# Mutating a nanobody against a DUF3168 domain-containing protein

The target is a DUF3168 domain-containing protein from Sphingosinicellaceae.

Target sequence: MRPLGNHIHAAILRAIGDSGAFDATDREKPTLTVESMQSTDWASATFIGATHDFNLRITGSRHSVAAALCLLVGNLPDRNIPIAGHIVAEVAVIPGTQYTIGNDMIANSLTVNVLTIMD

Starting nanobody, numbered sequentially rather than by an antibody scheme: QVQLVESGGGLVQAGGSLRLSCTASGRTFDLDISAWFRQAPGKEREFLATVFADESTGYYMDSVKGRFTISRDKGKNTVYLQMDSLKPEDTAVYYCTALDLTNDPNLYWGQGTQVTVSS

The predicted pose of the binder on its target:
């Protein structure tokens, strides 16, 4: 049985987690939650690949969430994300809805869209 | 439509200070978060500090905490980065950024201003 993009998803999630925005041992850093992951196969005359959508939620203090949003939106699209057998051709980071949870905590939804091409 | 222009960069001796300014232009300025990044040649961009449009206190990465201060002047539509106790490793192009979370989620970038700290 072949996993449907599991190692691709794992590599992309690792890049998000290792962005500098998250550290489970640091109370000043926010928490990342993966709400859903979906992939859609894609082909052209020249290339075979997929698009991958990650629906995420970032939870923490107002400043910690703001820092994470800036880091991900600003840096993730330009990072090299090595994936065996694939090229990451595009990464888009799209912030979504922000809302208050209470006790000086907020949440912000986030979509990461990745285009991969088989190498 | 927002355009960001940085100024205040230049050459300074180690231990010195500079104040960078970032002025937003355009009649539609609907940004929730302002931030500063920097990039030295051949290195990844580094997130430094962020501040909300409705707050006077910023959030800082450890590399600059205690030395740099981000602030806003709402009347002049300007964000500042006061840089004190400068070190040669602070040499970089400094970028002002602003994050729109409301209309068209996107991070806007200035063109950058060079800061060179000599020993």
């Amino acid at each position: 049985m072949r996993p449907l993009g599991n190692h691709i998803h794992a590599a992309i999630l690792r890049a998000i987690g290792d962005s500098g925005a998250f550290d489970a041992t640091d109370r000043e850093k926010p928490t990342l939650t993966v709400e859903s992951m979906q992939s859609t196969d894609w082909a052209s005359a020249t290339f075979i690949g997929a698009t991958h959508d990650f629906n995420l939620r970032i939870t923490g203090s107002r400043h910690s969430v703001a820092a994470a949003l800036c880091l991900l939106v600003g840096n993730l699209p330009d990072r090299n994300i090595p994936i065996a057998g694939h090229i990451v051709a595009e990464v888009a980071v799209i912030p979504g809805t922000q809302y208050t949870i209470g006790n000086d905590m907020i949440a912000n939804s986030l979509t990461v869209n990745v285009l991969t091409i088989m190498d | 439509q927002v355009q960001l222009v940085e100024s205040g960069g230049g050459l300074v001796q180690a231990g010195g200070s500079l104040r960078l300014s970032c002025t937003a232009s355009g009649r539609t300025f609907d940004l929730d978060i302002s931030a500063w990044f920097r990039q030295a040649p051949g290195k990844e961009r580094e997130f430094l500090a962020t501040v909300f449009a409705d707050e006077s206190t910023g959030y800082y990465m450890d590399s600059v905490k205690g030395r740099f201060t981000i602030s806003r002047d709402k009347g002049k539509n300007t964000v500042y980065l006061q840089m004190d106790s400068l070190k040669p490793e602070d040499t970089a192009v400094y970028y002002c950024t602003a994050l729109d979370l409301t209309n068209d989620p996107n991070l806007y970038w200035g063109q950058g201003t060079q800061v060179t700290v000599s020993s």

Every structure and binding effect described here is computed, not measured.

## CDR3 and the CDR2 contact with target R62

The first variant makes N103->G in the binder's CDR3, where the asparagine has no lasting target contact. Predicted binding strength seems level with the starting design, which is retained. Glycine makes no steady contact either. Elsewhere, binder K65 gains a salt bridge to target E28, while binder L99 leaves target L69.

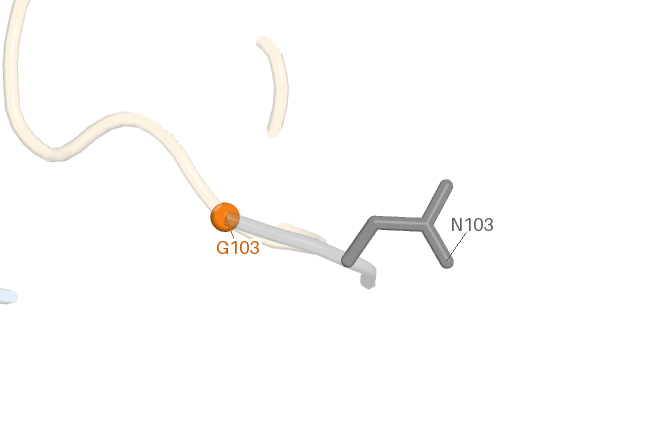
N103->G, with no target residue near enough to draw; close-ups show old side chains in gray, new ones in orange and target residues in blue. Each close-up shows one of several predicted models, with close polar atoms joined by dashes; the discussion ignores those that don't recur across predictions.

F52->R + L107->F replaces a CDR2 ring lying against target R62, H63 and A66, and a CDR3 leucine touching target V73. The variant is predicted to bind better and becomes the best design so far. Despite the neighboring like charge, binder R52 hydrogen-bonds to target R62's backbone, and also to target Q98. Binder F107 covers target V73 and G74. Either mutation could explain the gain.

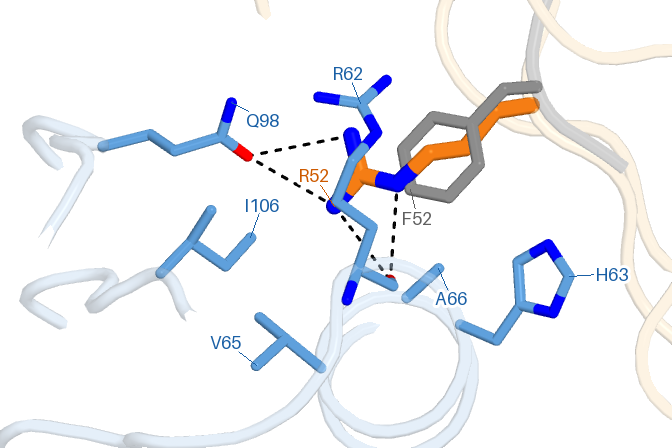
F52->R beside target R62, H63, A66 and Q98.

R52->W exchanges that arginine, which touches target R62, A66 and Q98. In the modelled complex, this variant binds more favorably than the best design so far and is carried forward. Tryptophan keeps the hydrogen bond to target R62's backbone and the packing on target R62 and A66, trading target Q98 for I106. Its indole probably suits the site by offering a hydrogen-bond donor and a broad nonpolar face without charge repulsion.

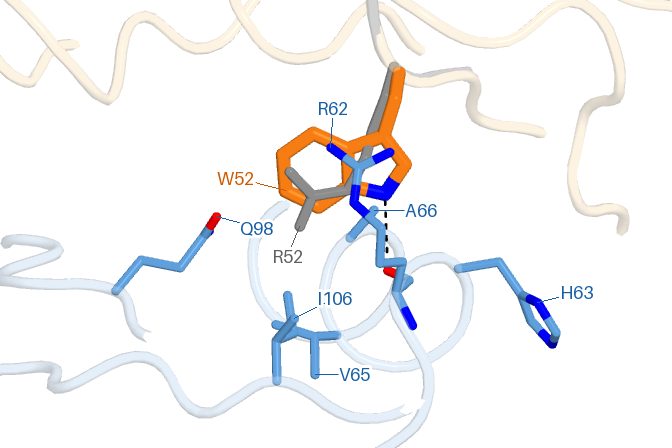
R52->W among target R62, A66, Q98 and I106.

## The CDR1 and CDR2 margins

F29->D puts a charge in place of a CDR1 ring that has no steady target partner. Predicted affinity is preserved, and the mutation is not adopted. The aspartate also stays out of the interface.

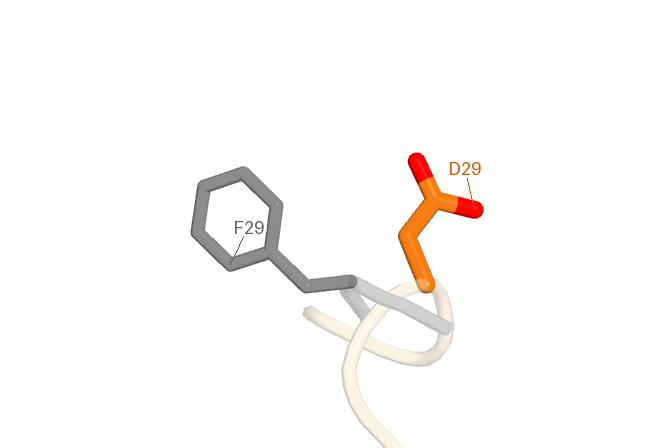
F29->D, with no target residue within drawing range.

T57->D alters a CDR2 threonine with no persistent contact in this design. Computed binding is on par with the best design so far, which stays. Binder D57 forms a backbone hydrogen bond with target H63, apparently adding little.

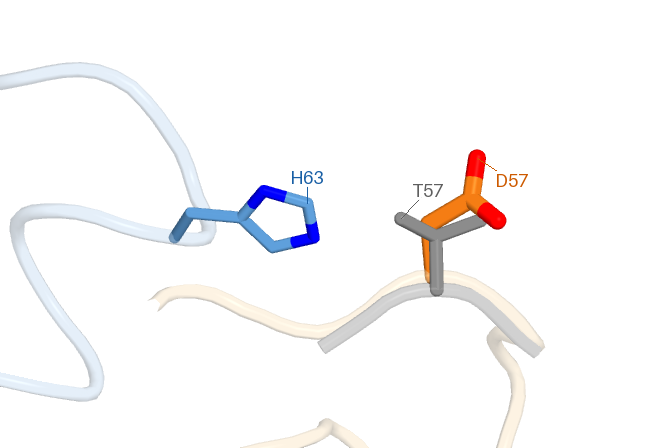
T57->D next to target H63.

## The nonpolar face along target A66 to G74

T50->I + L99->I + L101->I + F107->I changes four packing residues. Binder T50 touches target A66 and A67, both leucines touch target L69, binder L101 also reaches target P95, and binder F107 spans target C70, V73 and G74. With these mutations, the binder's hold is expected to loosen greatly, so they are dropped.

Binder I50 keeps only target A66, and binder I107 only target V73. Binder I99 shifts to target C70, binder I101 nearly loses contact, and framework R45 loses hydrogen bonds to target G74 and N75. Isoleucine branches near the backbone and may fit this surface poorly, though no single mutation can be blamed.

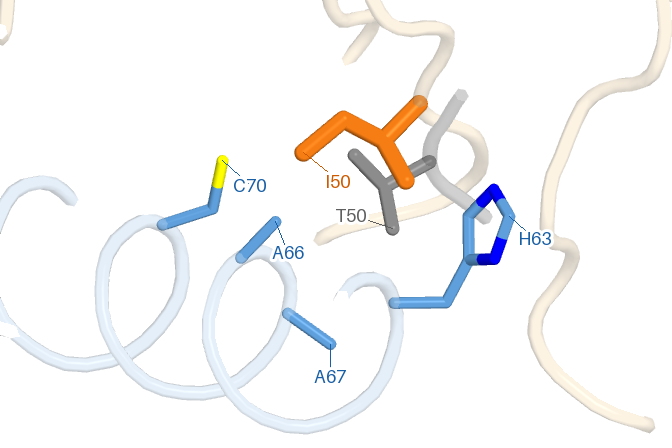
T50->I facing target H63, A66, A67 and C70.

L101->F + F107->S replaces the leucine on target L69 and P95 and the ring over target C70, V73 and G74. Predicted binding strength is far lower than for the best design so far, and the variant is discarded. Binder F101 retains both partners, but binder S107 reaches only target V73, and framework F37 and R45 lose contacts with target N75. Serine's small polar side chain is a plausible cause, though it is not tested alone.

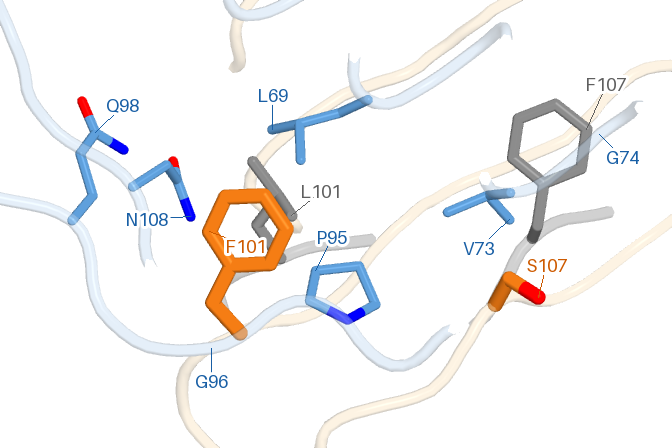
L101->F + F107->S with target L69, V73, G74 and P95.

I33->D + L99->V changes the binder's contacts with target A66 and L69, respectively. This variant is dropped, as it is predicted to bind far worse. It settles into no reliable bound arrangement, so new contacts cannot be assigned. Burying a carboxylate against nonpolar surface would be costly, and valine may be too short to replace leucine.

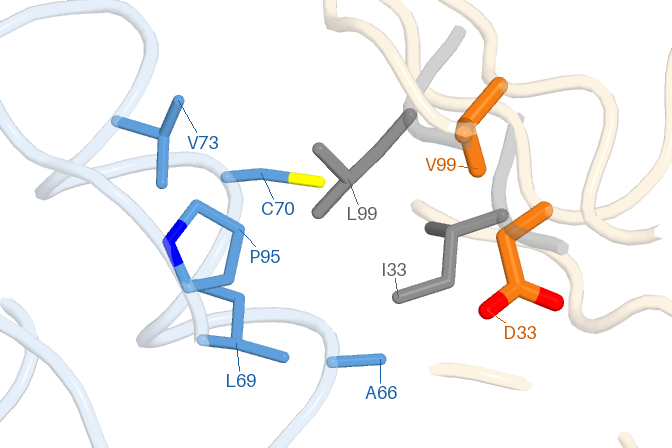
I33->D + L99->V overlaid on the earlier design's pose, near target A66, L69 and C70.

## CDR1 and the CDR3 contacts around target V73

D30->S removes a CDR1 charge that has no stable target contact. In the modelled complex, the variant binds about as favorably as the best design so far and is not kept. Serine finds no partner either.

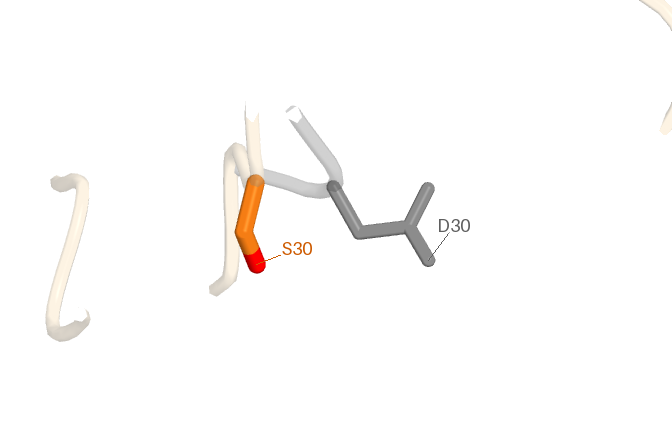
D30->S, with no target residue close enough to show.

E55->Q + L99->Y + L101->F + F107->Y neutralizes a glutamate paired with target R62, enlarges both leucines on target L69, and adds a hydroxyl to the ring on target C70, V73 and G74. Predicted affinity falls sharply, and the set is rejected. Binder Q55 hydrogen-bonds to target H63, but the salt bridge is gone. Binder Y99 moves to target V73 and P95, binder F101 loses target P95, and binder Y107 loses target C70. Lost charge pairing and crowding among three rings may both contribute.

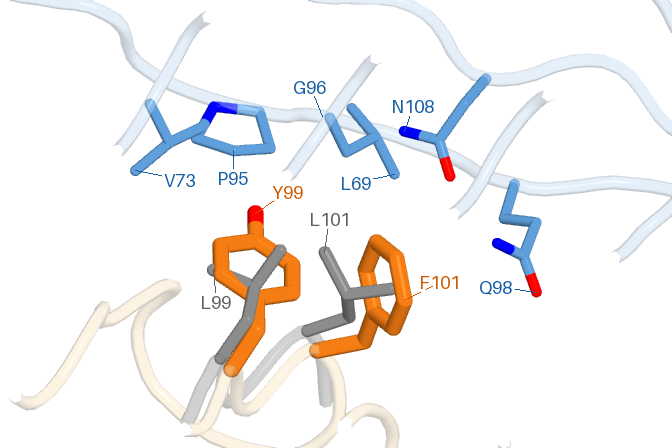
L99->Y + L101->F around target L69, V73 and P95.

A35->T + F107->K alters two binder residues on target C70, the second also covering target V73 and G74. Computed binding is much worse than that of the best design so far, which stands. Binder T35 still meets target C70, while binder K107 touches only target V73, hydrogen-bonding to its backbone. Framework contacts with target N75 again diminish. The new bond probably cannot repay placing polar groups on this nonpolar patch.

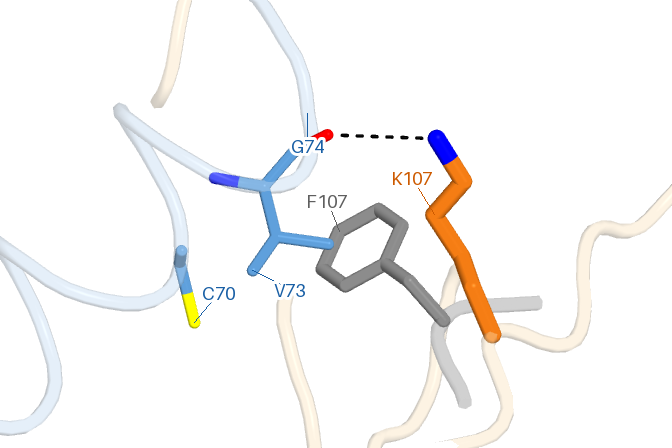
F107->K over target C70, V73 and G74.

F29->D + L31->I + T57->D + F107->M changes three binder residues without steady contacts, plus the ring on target C70, V73 and G74. With these present, the binder's hold is predicted to tighten, and all four are carried forward. Binder D29 and I31 remain unengaged, binder D57 makes its backbone hydrogen bond with target H63, and binder M107 lies on target C70 and G74.

Both aspartates are neutral alone, which points toward M107, I31 or a combined effect. Flexible, nonpolar methionine may follow the helix surface well, but the contacts alone do not explain the gain.

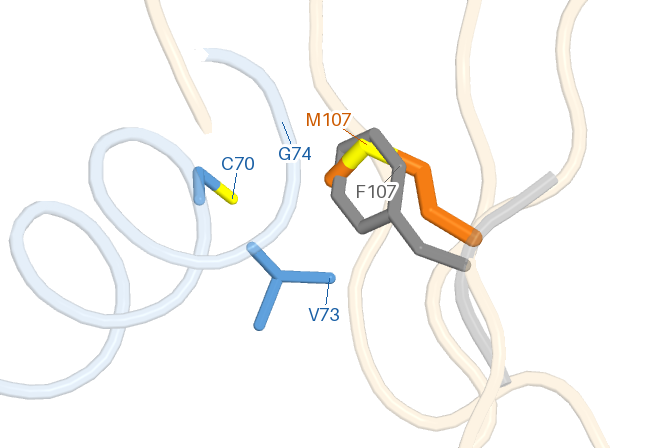
F107->M against target C70, V73 and G74.

L99->M replaces a leucine resting on target L69. Predicted binding strength seems level with the best design so far, so leucine stays. Methionine reaches target L69, C70 and V73, showing that wider contact need not improve the prediction.

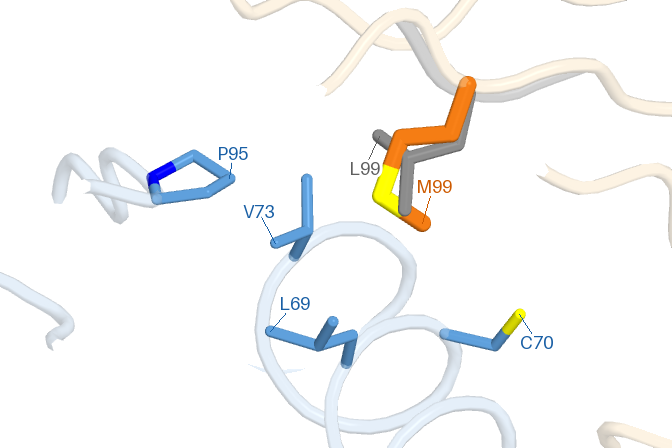
L99->M near target L69, C70, V73 and P95.

## CDR2 around target R62 and H63

W52->F + L101->V shrinks the residue on target R62, A66 and I106 and the one on target L69 and P95. The variant is set aside, with weaker predicted binding. Binder F52 touches target H63 but loses target I106 and the hydrogen bond to target R62's backbone, while binder V101 only grazes the surface. Either loss could matter.

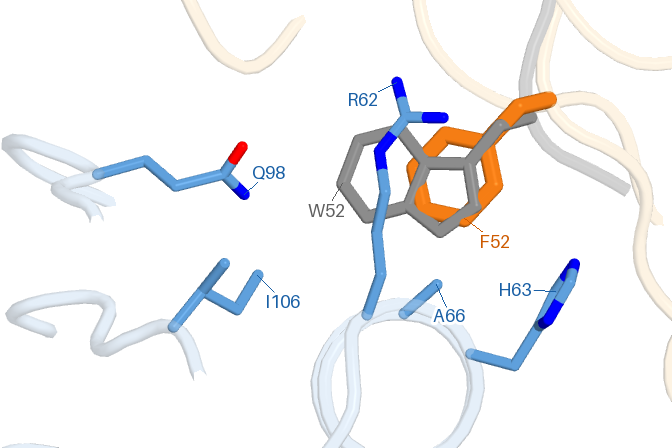
W52->F beside target R62, H63, A66 and I106.

W52->D + G58->S replaces the same tryptophan and a glycine that skims target H63. In the modelled complex, the variant binds less favorably and is not adopted. Binder S58 still only skims target H63. Despite its opposite charge, binder D52 scarcely reaches target R62, and binder D54 loses its salt bridge to that arginine. Position 52 seems to need reach and packing more than negative charge.

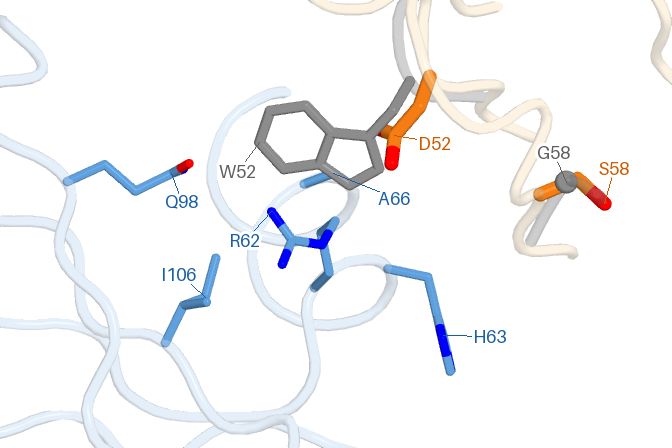
W52->D + G58->S with target R62, H63, A66 and I106.

S56->T + D57->T changes a serine with no steady contact and the aspartate linked to target H63 by a backbone hydrogen bond. Predicted affinity is preserved, and neither mutation is kept. Binder T56 stays unengaged, while binder T57 retains the bond and rests against target H63, suggesting that the bond does not require aspartate.

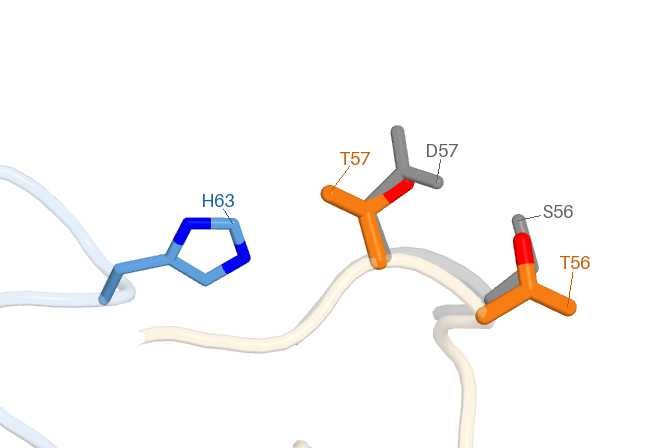
S56->T + D57->T near target H63.

## The whole interface

The best design overall carries F29->D + L31->I + F52->W + T57->D + L107->M. It is predicted to bind far better than the start, with a confidently modelled interface.

Final sequence: QVQLVESGGGLVQAGGSLRLSCTASGRTDDIDISAWFRQAPGKEREFLATVWADESDGYYMDSVKGRFTISRDKGKNTVYLQMDSLKPEDTAVYYCTALDLTNDPNMYWGQGTQVTVSS

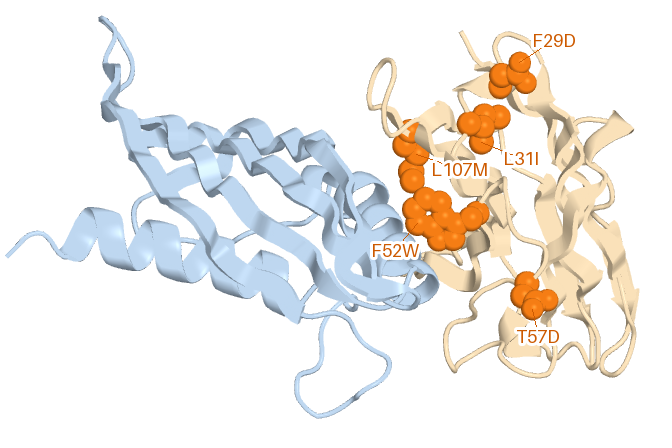
The final complex, with the target pale blue, the binder pale orange and side chains that differ from the start as orange spheres.

The predictions favor tryptophan at binder position 52, the only improvement isolated by a single mutation. It packs against target R62, A66 and I106 and hydrogen-bonds to target R62's backbone, while acidic binder D54 and E55 pair with that arginine's charge.

Along the target helix, they favor nonpolar binder side chains: isoleucine at 33, leucine or methionine at 99, leucine at 101, and methionine or phenylalanine at 107, covering target C70 and G74. The framework, never mutated here, adds aromatic packing through F37, F47 and W109, and salt bridges from E44 and R45 to target R79 and D78, respectively.

Binder positions 29, 30, 56, 57 and 103 tolerate the mutations tried. The predictions disfavor combinations that shrink binder W52, put polar or charged groups at binder 33 or 107, or replace the CDR3 leucines at 99 and 101 with beta-branched or aromatic residues.